The target is a gp53-like domain-containing protein from Bacteroides.

Target sequence: MIHSFSYCLYKISSLGTTYAKSDFSNVGTKSLGQNGYYKFPDGLLIQWGKKTSGTYSGTIYFPSSFYDTNYSLHLTCNNGNTGNDSSWIANYTSVSSSSFGYNNKYQQAANAGSNTASFYWFAIGRWK

Starting nanobody, numbered sequentially along its chain: EVQLVESGGGLVQAGGSLRLSCVASGITLSGLLLAWYRQPPGNERDWVATIYDDTTDYADSVKGRFTVSRDNAKNTLYLQMNSLEPEDTATYYCWDVRNDIWGQGTLVTVSS

Predicted structure:
């Protein structure tokens, strides 16, 4: 009924910015590219990206800092050797509120070494 | 070739102000996710501020004192730093997060 619909819209409007819009356009601070982040008003922070350079070690910086180092960090390395039994791993080495270190390795049979493959990363924690 | 060049650093007394500039060439800054980081002497780089479109975000240590902005006509990212403290002494870097491009940095020294 048209009057019921208008009353529902009025209720949402009279609550101001208490409720999220259906498209989340008024929720948090965010950038949703391949290297991006989503900073929720309640303190949740999700950040992600892709390392594309040909380095086997270094530092990845966050678009925004976590509150502390109690975030969960996940890396997935591109397999740089198809057709052979091998493990290509992106390892984190150190963490700070603004960054993490990495050191990428491979293992194939008795051989081990550094790898320069790309990896995707994802971090979830709090910003406050 | 994409380049970011910071400028505007220098020596300033505590309580003073500086405005840093980051001029981009080879890429248009409009619509990019951009950040300022700083590296205090002998320490790791730390996040300062991020800007995406008109949305800005700041580290707690600089909130209320620093303002990040972008002038699309000049293809330049700015960091206005007010009420500077000795703890703000660092090399300041601008970062194009999407393309993973960093500038060379500009040194800011805040004396007491």
């Amino acid at each position: 009924m048209i009057h019921s619909f208008s009353y529902c819209l009025y209720k949402i409007s009279s609550l101001g910015t208490t409720y999220a819009k259906s498209d989340f356009s008024n929720v948090g601070t965010k950038s949703l590219g391949q290297n991006g982040y989503y900073k929720f008003p309640d303190g949740l922070l999700i950040q992600w990206g892709k390392k594309t350079s040909g380095t086997y070690s270094g530092t990845i910086y966050f678009p925004s800092s976590f509150y502390d180092t109690n975030y969960s960090l996940h890396l997935t390395c591109n397999n740089g050797n198809t057709g052979n039994d091998s493990s290509w791993i992106a390892n984190y080495t150190s963490v700070s509120s603004s960054s993490f270190g990495y050191n990428n390795k491979y293992q194939q049979a008795a051989n081990a070494g550094s790898n320069t493959a790309s990896f995707y990363w994802f971090a979830i924690g709090r910003w406050k | 070739e994409v380049q970011l060049v910071e400028s505007g650093g220098g020596l300033v007394q505590a309580g003073g102000s500086l405005r840093l500039s980051c001029v981009a060439s080879g890429i248009t800054l409009s619509g990019l996710l951009l950040a300022w980081y700083r590296q205090p002497p002998g320490n790791e780089r730390d996040w300062v501020a991020t800007i995406y479109d008109d949305t800005t975000d700041y580290a707690d240590s600089v909130k209320g004192r620093f303002t990040v902005s972008r002038d699309n006509a000049k293809n330049t990212l700015y960091l206005q730093m007010n009420s500077l403290e000795p703890e703000d002494t660092a090399t300041y870097y601008c970062w194009d997060v999407r393309n993973d491009i960093w500038g060379q940095g500009t040194l800011v020294t805040v004396s007491s």

All structures and outcomes here are computed predictions, untested by experiment.

Problem: Is the D57R candidate predicted to bind more strongly or more weakly than the reference, our starting nanobody?

Solution: Far more weakly. Binder D57, in CDR2, forms a salt bridge with target K39 and a hydrogen bond to target S64. With arginine, no reliable binding position emerges, plausibly because a positive charge now faces the lysine.

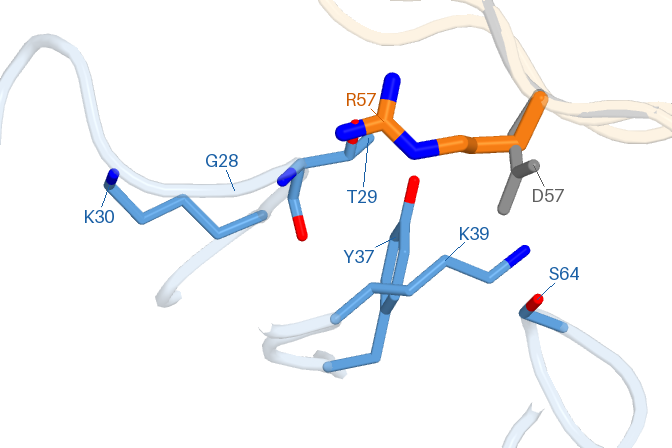
D57R overlaid on the reference pose, with the old side chain gray, the new one orange, and target residues including K39 and S64 blue. Dashes in these pictures mark polar contacts in a single prediction; only those that persist from model to model count as bonds in the text.

Problem: Claim: L33I improves predicted binding. Agree or disagree?

Solution: Disagree; it is far worse. Binder L33, in CDR1, rests against target S31, Y37 and P63, whereas the isoleucine candidate has no convincing placement. Both side chains are hydrophobic, so branching nearer the backbone may spoil the fit.

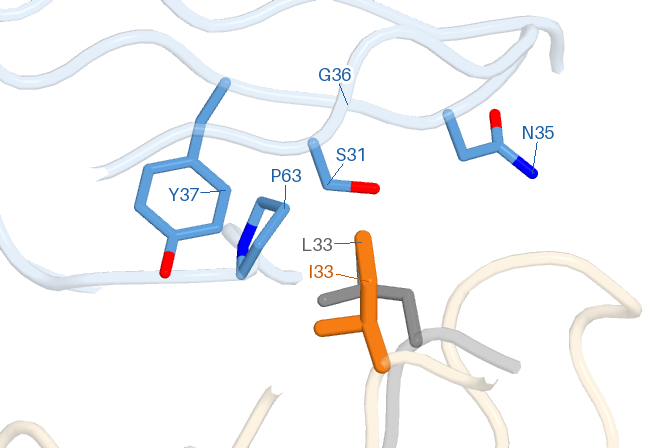
L33I beside target S31, Y37 and P63.

Problem: Is modelled complex formation favoured or disfavoured by Y52D with V97M?

Solution: Heavily disfavoured. Binder Y52, in CDR2, touches target S31. Binder V97, in CDR3, meets target P63 and hydrogen-bonds through its backbone to target N35. The candidate's placement is uncertain, and either the lost ring or the longer methionine could be responsible.

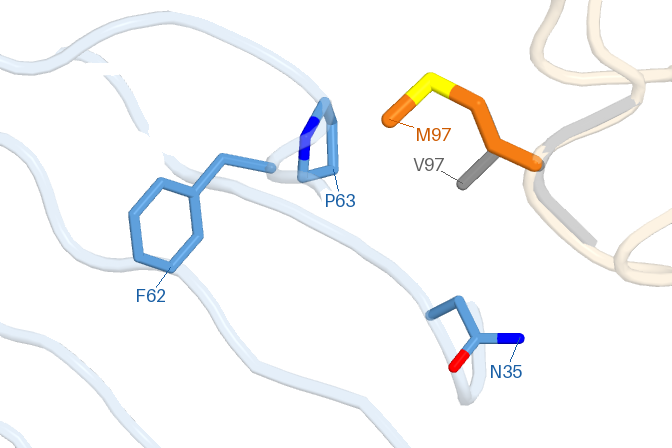
V97M overlaid on the reference pose, near target N35, F62 and P63.

Problem: Should we expect stronger or weaker binding from T50R with V97L?

Solution: Much weaker. Binder T50, in CDR2, sits against target Y37 and hydrogen-bonds to the backbone of target P63. No dependable complex appears. Arginine may crowd this spot, but the leucine replacement could also contribute.

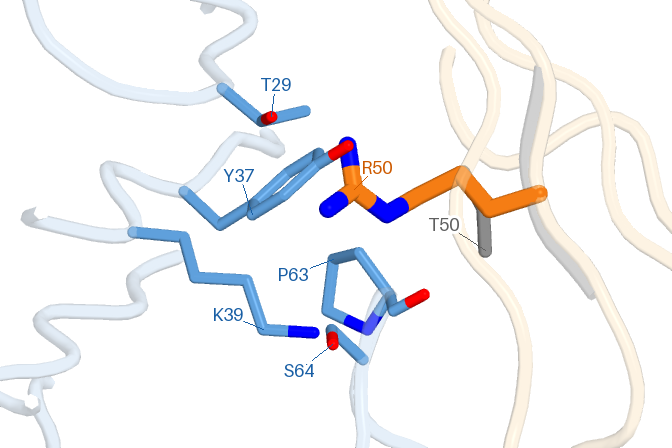
T50R overlaid on the reference pose, near target Y37, K39 and P63.

Problem: Claim: L33F with D57V makes a better predicted binder. Agree or disagree?

Solution: Disagree; it is much worse, with no settled position on the target. Phenylalanine adds bulk where leucine fitted, and valine cannot form a salt bridge with target K39. We cannot divide the blame.

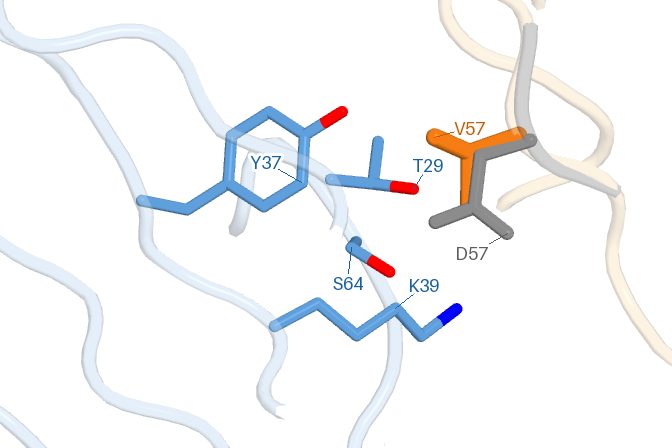
D57V overlaid on the reference pose, near target K39 and S64.

Problem: Do T55M and V97I together favour or disfavour the predicted complex?

Solution: They favour it. Binder M55, in CDR2, keeps threonine's contact with target T29. Binder I97 still meets target P63, although the backbone hydrogen bond to target N35 disappears. Larger hydrophobic side chains may fill the space better, but the contacts do not establish this or single out either replacement. This candidate becomes the reference.

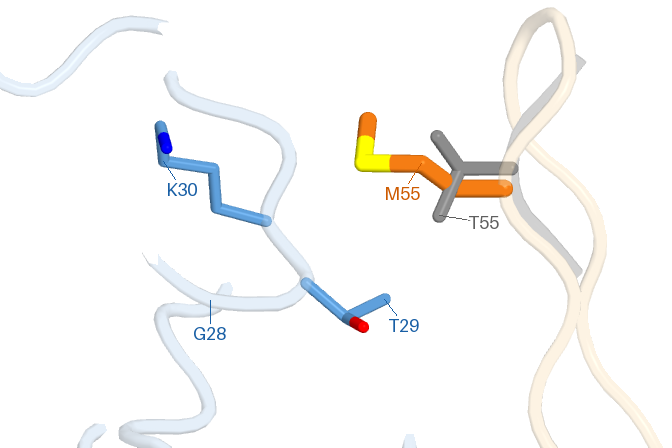
T55M beside target G28, T29 and K30.

Problem: Is the L33Q candidate a stronger or weaker predicted binder than this new reference?

Solution: Far weaker. Glutamine hydrogen-bonds to target S31 and the backbone of target N35, but gives up leucine's packing against target P63. Binder D57 gains contacts with target T29 and Y37, while binder W95 loses target F62. The new polar contacts apparently do not repay the lost hydrophobic ones.

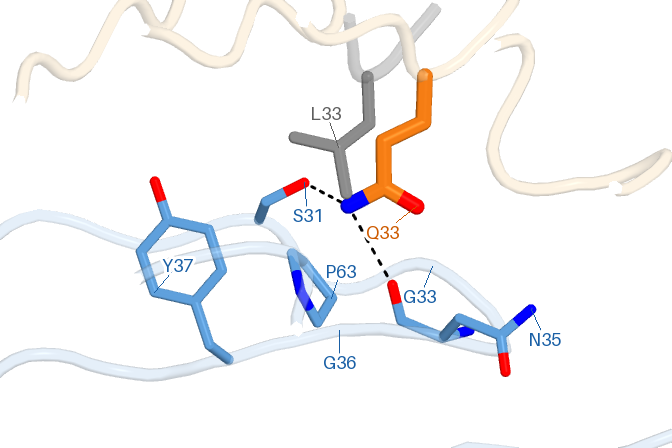
L33Q among target S31, N35 and P63.

Problem: Claim: W95Y strengthens binding in the model. Agree or disagree?

Solution: Disagree; it weakens it greatly. Binder W95, in CDR3, lies against target Y61 and F62, and with tyrosine no trustworthy arrangement emerges. This aromatic patch may need tryptophan's broader surface.

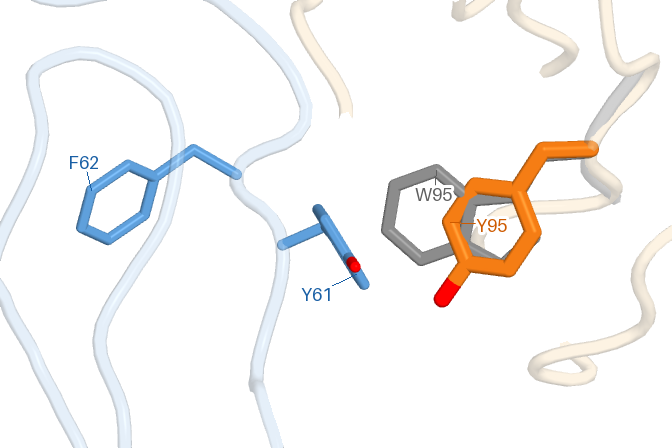
W95Y overlaid on the reference pose, near target Y61 and F62.

Problem: Is computed complex formation favoured or disfavoured by L33M with M55N?

Solution: Strongly disfavoured, and the binder's position becomes uncertain. Flexible methionine replaces the leucine against target S31 and P63, while polar asparagine replaces the methionine against target T29. Either could loosen the packing.

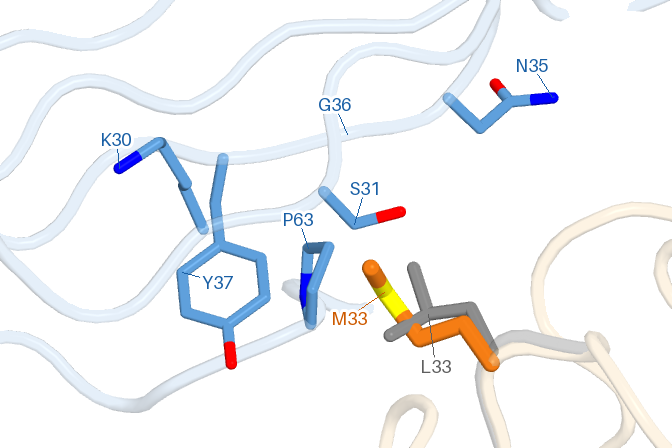
L33M overlaid on the reference pose, near target S31, Y37 and P63.

Problem: Does L33Q with D57S give stronger or weaker predicted binding?

Solution: Much weaker, without a credible pose. Glutamine already fares poorly alone on this reference, and serine removes the charge paired with target K39. The separate cost of serine remains unknown.

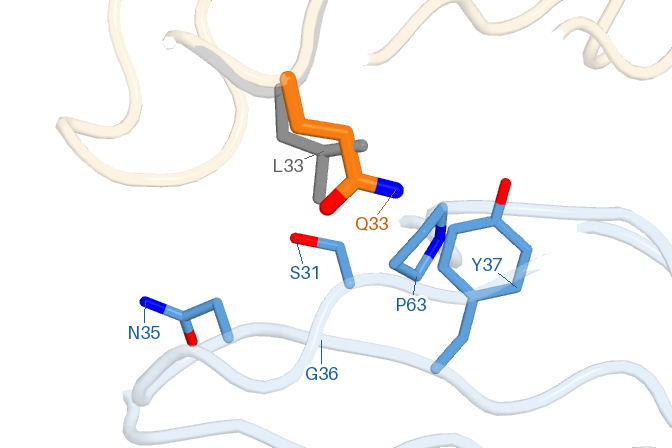
L33Q overlaid on the reference pose, near target S31, N35 and P63.

Problem: Claim: D57N is expected to outbind the reference. Agree or disagree?

Solution: Disagree; it falls far short and finds no reliable placement. Asparagine roughly preserves aspartate's size and can still hydrogen-bond, which suggests that the negative charge facing target K39 is what matters.

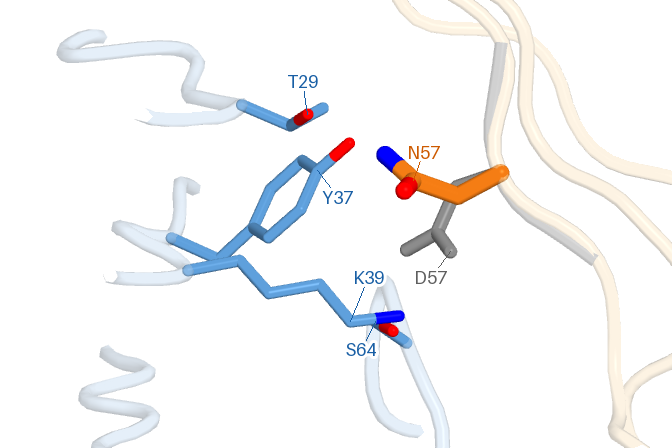
D57N overlaid on the reference pose, near target K39 and S64.

Problem: Does L33S favour or disfavour the modelled complex?

Solution: It disfavours it sharply, leaving no well-defined pose. Small, polar serine probably cannot cover the surface of target S31 and P63 as leucine does.

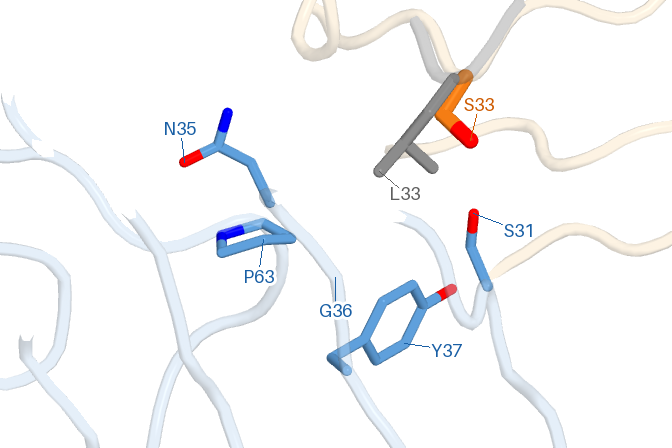
L33S overlaid on the reference pose, near target S31, Y37 and P63.

Problem: Is L33Q with R98D predicted to bind more strongly or more weakly?

Solution: More strongly. Binder Q33 again hydrogen-bonds to target S31 and the backbone of target N35. In CDR3, binder R98 only grazes target N35, and D98 makes no lasting target contact. Binder W47, M55 and D57 gain packing against target P63, Y37 and T29 respectively, while binder T50 loses target Y37.

Since L33Q alone does badly on the same reference, the comparison credits R98D. Its own contacts do not explain why, though overall charge or loop shape might. Both replacements enter the reference.

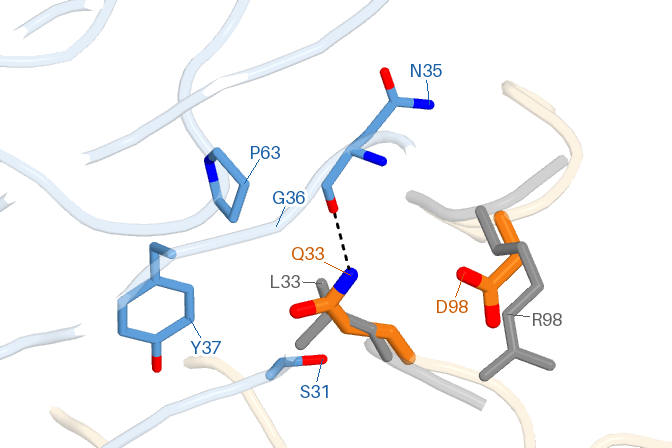
The L33Q and R98D candidate, with target S31, N35 and P63.

Problem: Claim: D57A improves on this reference's predicted binding. Agree or disagree?

Solution: Disagree; it is far worse. Binder D57 here pairs with target K39, hydrogen-bonds to target Y37 and S64, and touches target T29. With alanine the binder adopts a different pose, placing A57 against target W88, Y106 and N115. The aspartate seems to help anchor the original arrangement.

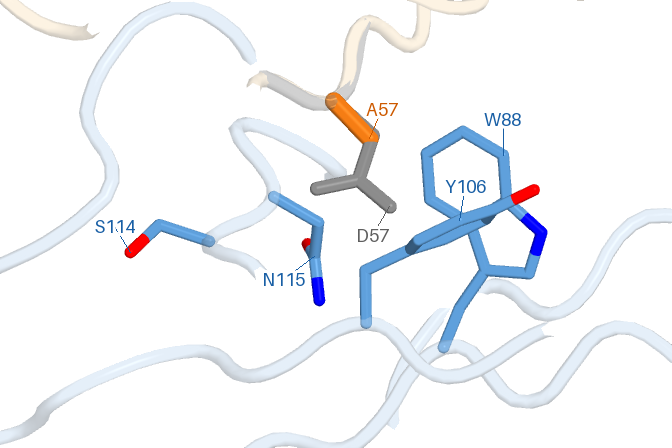
D57A near target W88, Y106 and N115, with the reference laid onto the candidate's pose.

Problem: Is predicted complex formation favoured or disfavoured by T50V?

Solution: Greatly disfavoured. Valine has threonine's shape and touches target Y37, but lacks the hydroxyl for bonding to the backbone of target P63. Binder D57 also loses its hydrogen bonds to target Y37 and S64, and binder W47 its packing on target P63, although binder I97 gains target N35. That hydroxyl may hold the surrounding contacts in register.

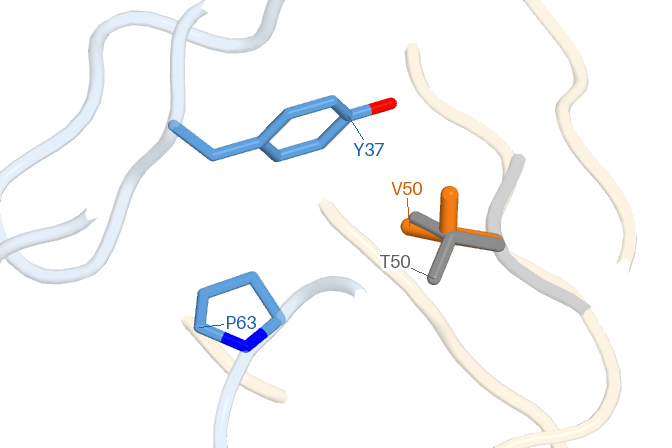
T50V beside target Y37 and P63.

Problem: Does Q33L make the modelled binding stronger or weaker?

Solution: Stronger. Leucine gives up glutamine's hydrogen bonds, keeps packing against target S31 and recovers target P63, while binder T50 regains target Y37. With either arginine or aspartate at binder position 98, leucine beats glutamine, suggesting that hydrophobic fit counts for more here. This candidate, retaining D98, becomes the reference.

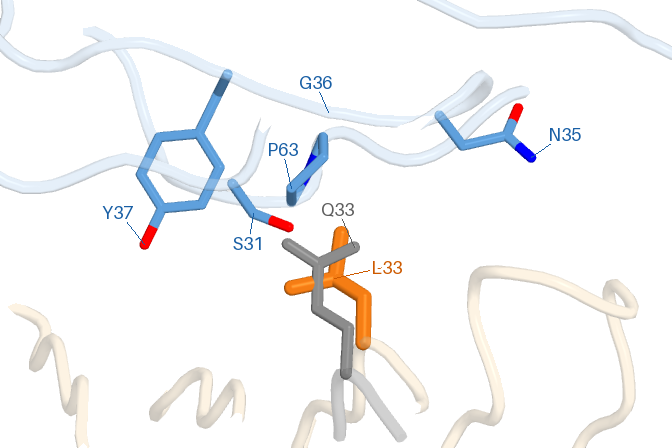
Q33L among target S31, N35 and P63.

Problem: Claim: Y52K with I97V gives a better predicted binder. Agree or disagree?

Solution: Disagree; it is about equal. Binder K52 only brushes target S31, where tyrosine packed. Binder V97 loses isoleucine's contact with target P63 and just skims target N35. These contacts may be dispensable, or the replacements may offset each other. The reference stays.

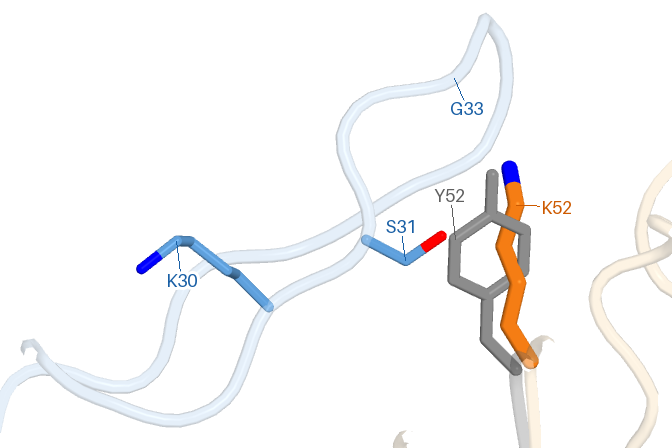
Y52K beside target K30, S31 and G33.

The best design carries T55M, V97I and R98D. It is predicted to bind far better than the start, with a confidently modelled interface.

Final sequence: EVQLVESGGGLVQAGGSLRLSCVASGITLSGLLLAWYRQPPGNERDWVATIYDDMTDYADSVKGRFTVSRDNAKNTLYLQMNSLEPEDTATYYCWDIDNDIWGQGTLVTVSS

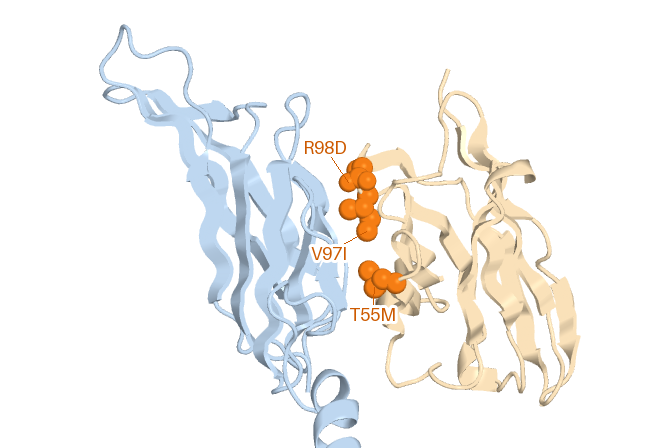
The final complex, with the target pale blue, the binder pale orange and the changed side chains as orange spheres.

For this target, the predictions favour aspartate at binder position 57 to meet target K39, and threonine at 50 to bond to the backbone of target P63. They favour leucine at 33 against target S31 and P63, and tryptophan at 95 against target Y61 and F62.

The binder's framework supplies further contacts, which no candidate tests. Its Y37, R45 and W102 gather on target Y61, its W47 lies along target P63 to S65, and its Y37 and W47 both hydrogen-bond to target S98.

Methionine at binder position 55 and isoleucine at 97 are favoured as a pair, although valine at 97 does about as well when lysine occupies 52. Aspartate is preferred to arginine at 98, despite making no steady contact.

The predictions argue against neutralising or reversing the charge at 57, removing the hydroxyl at 50, shrinking the ring system at 95, or replacing leucine at 33. Even the conservative replacements tried at these positions carry large predicted costs.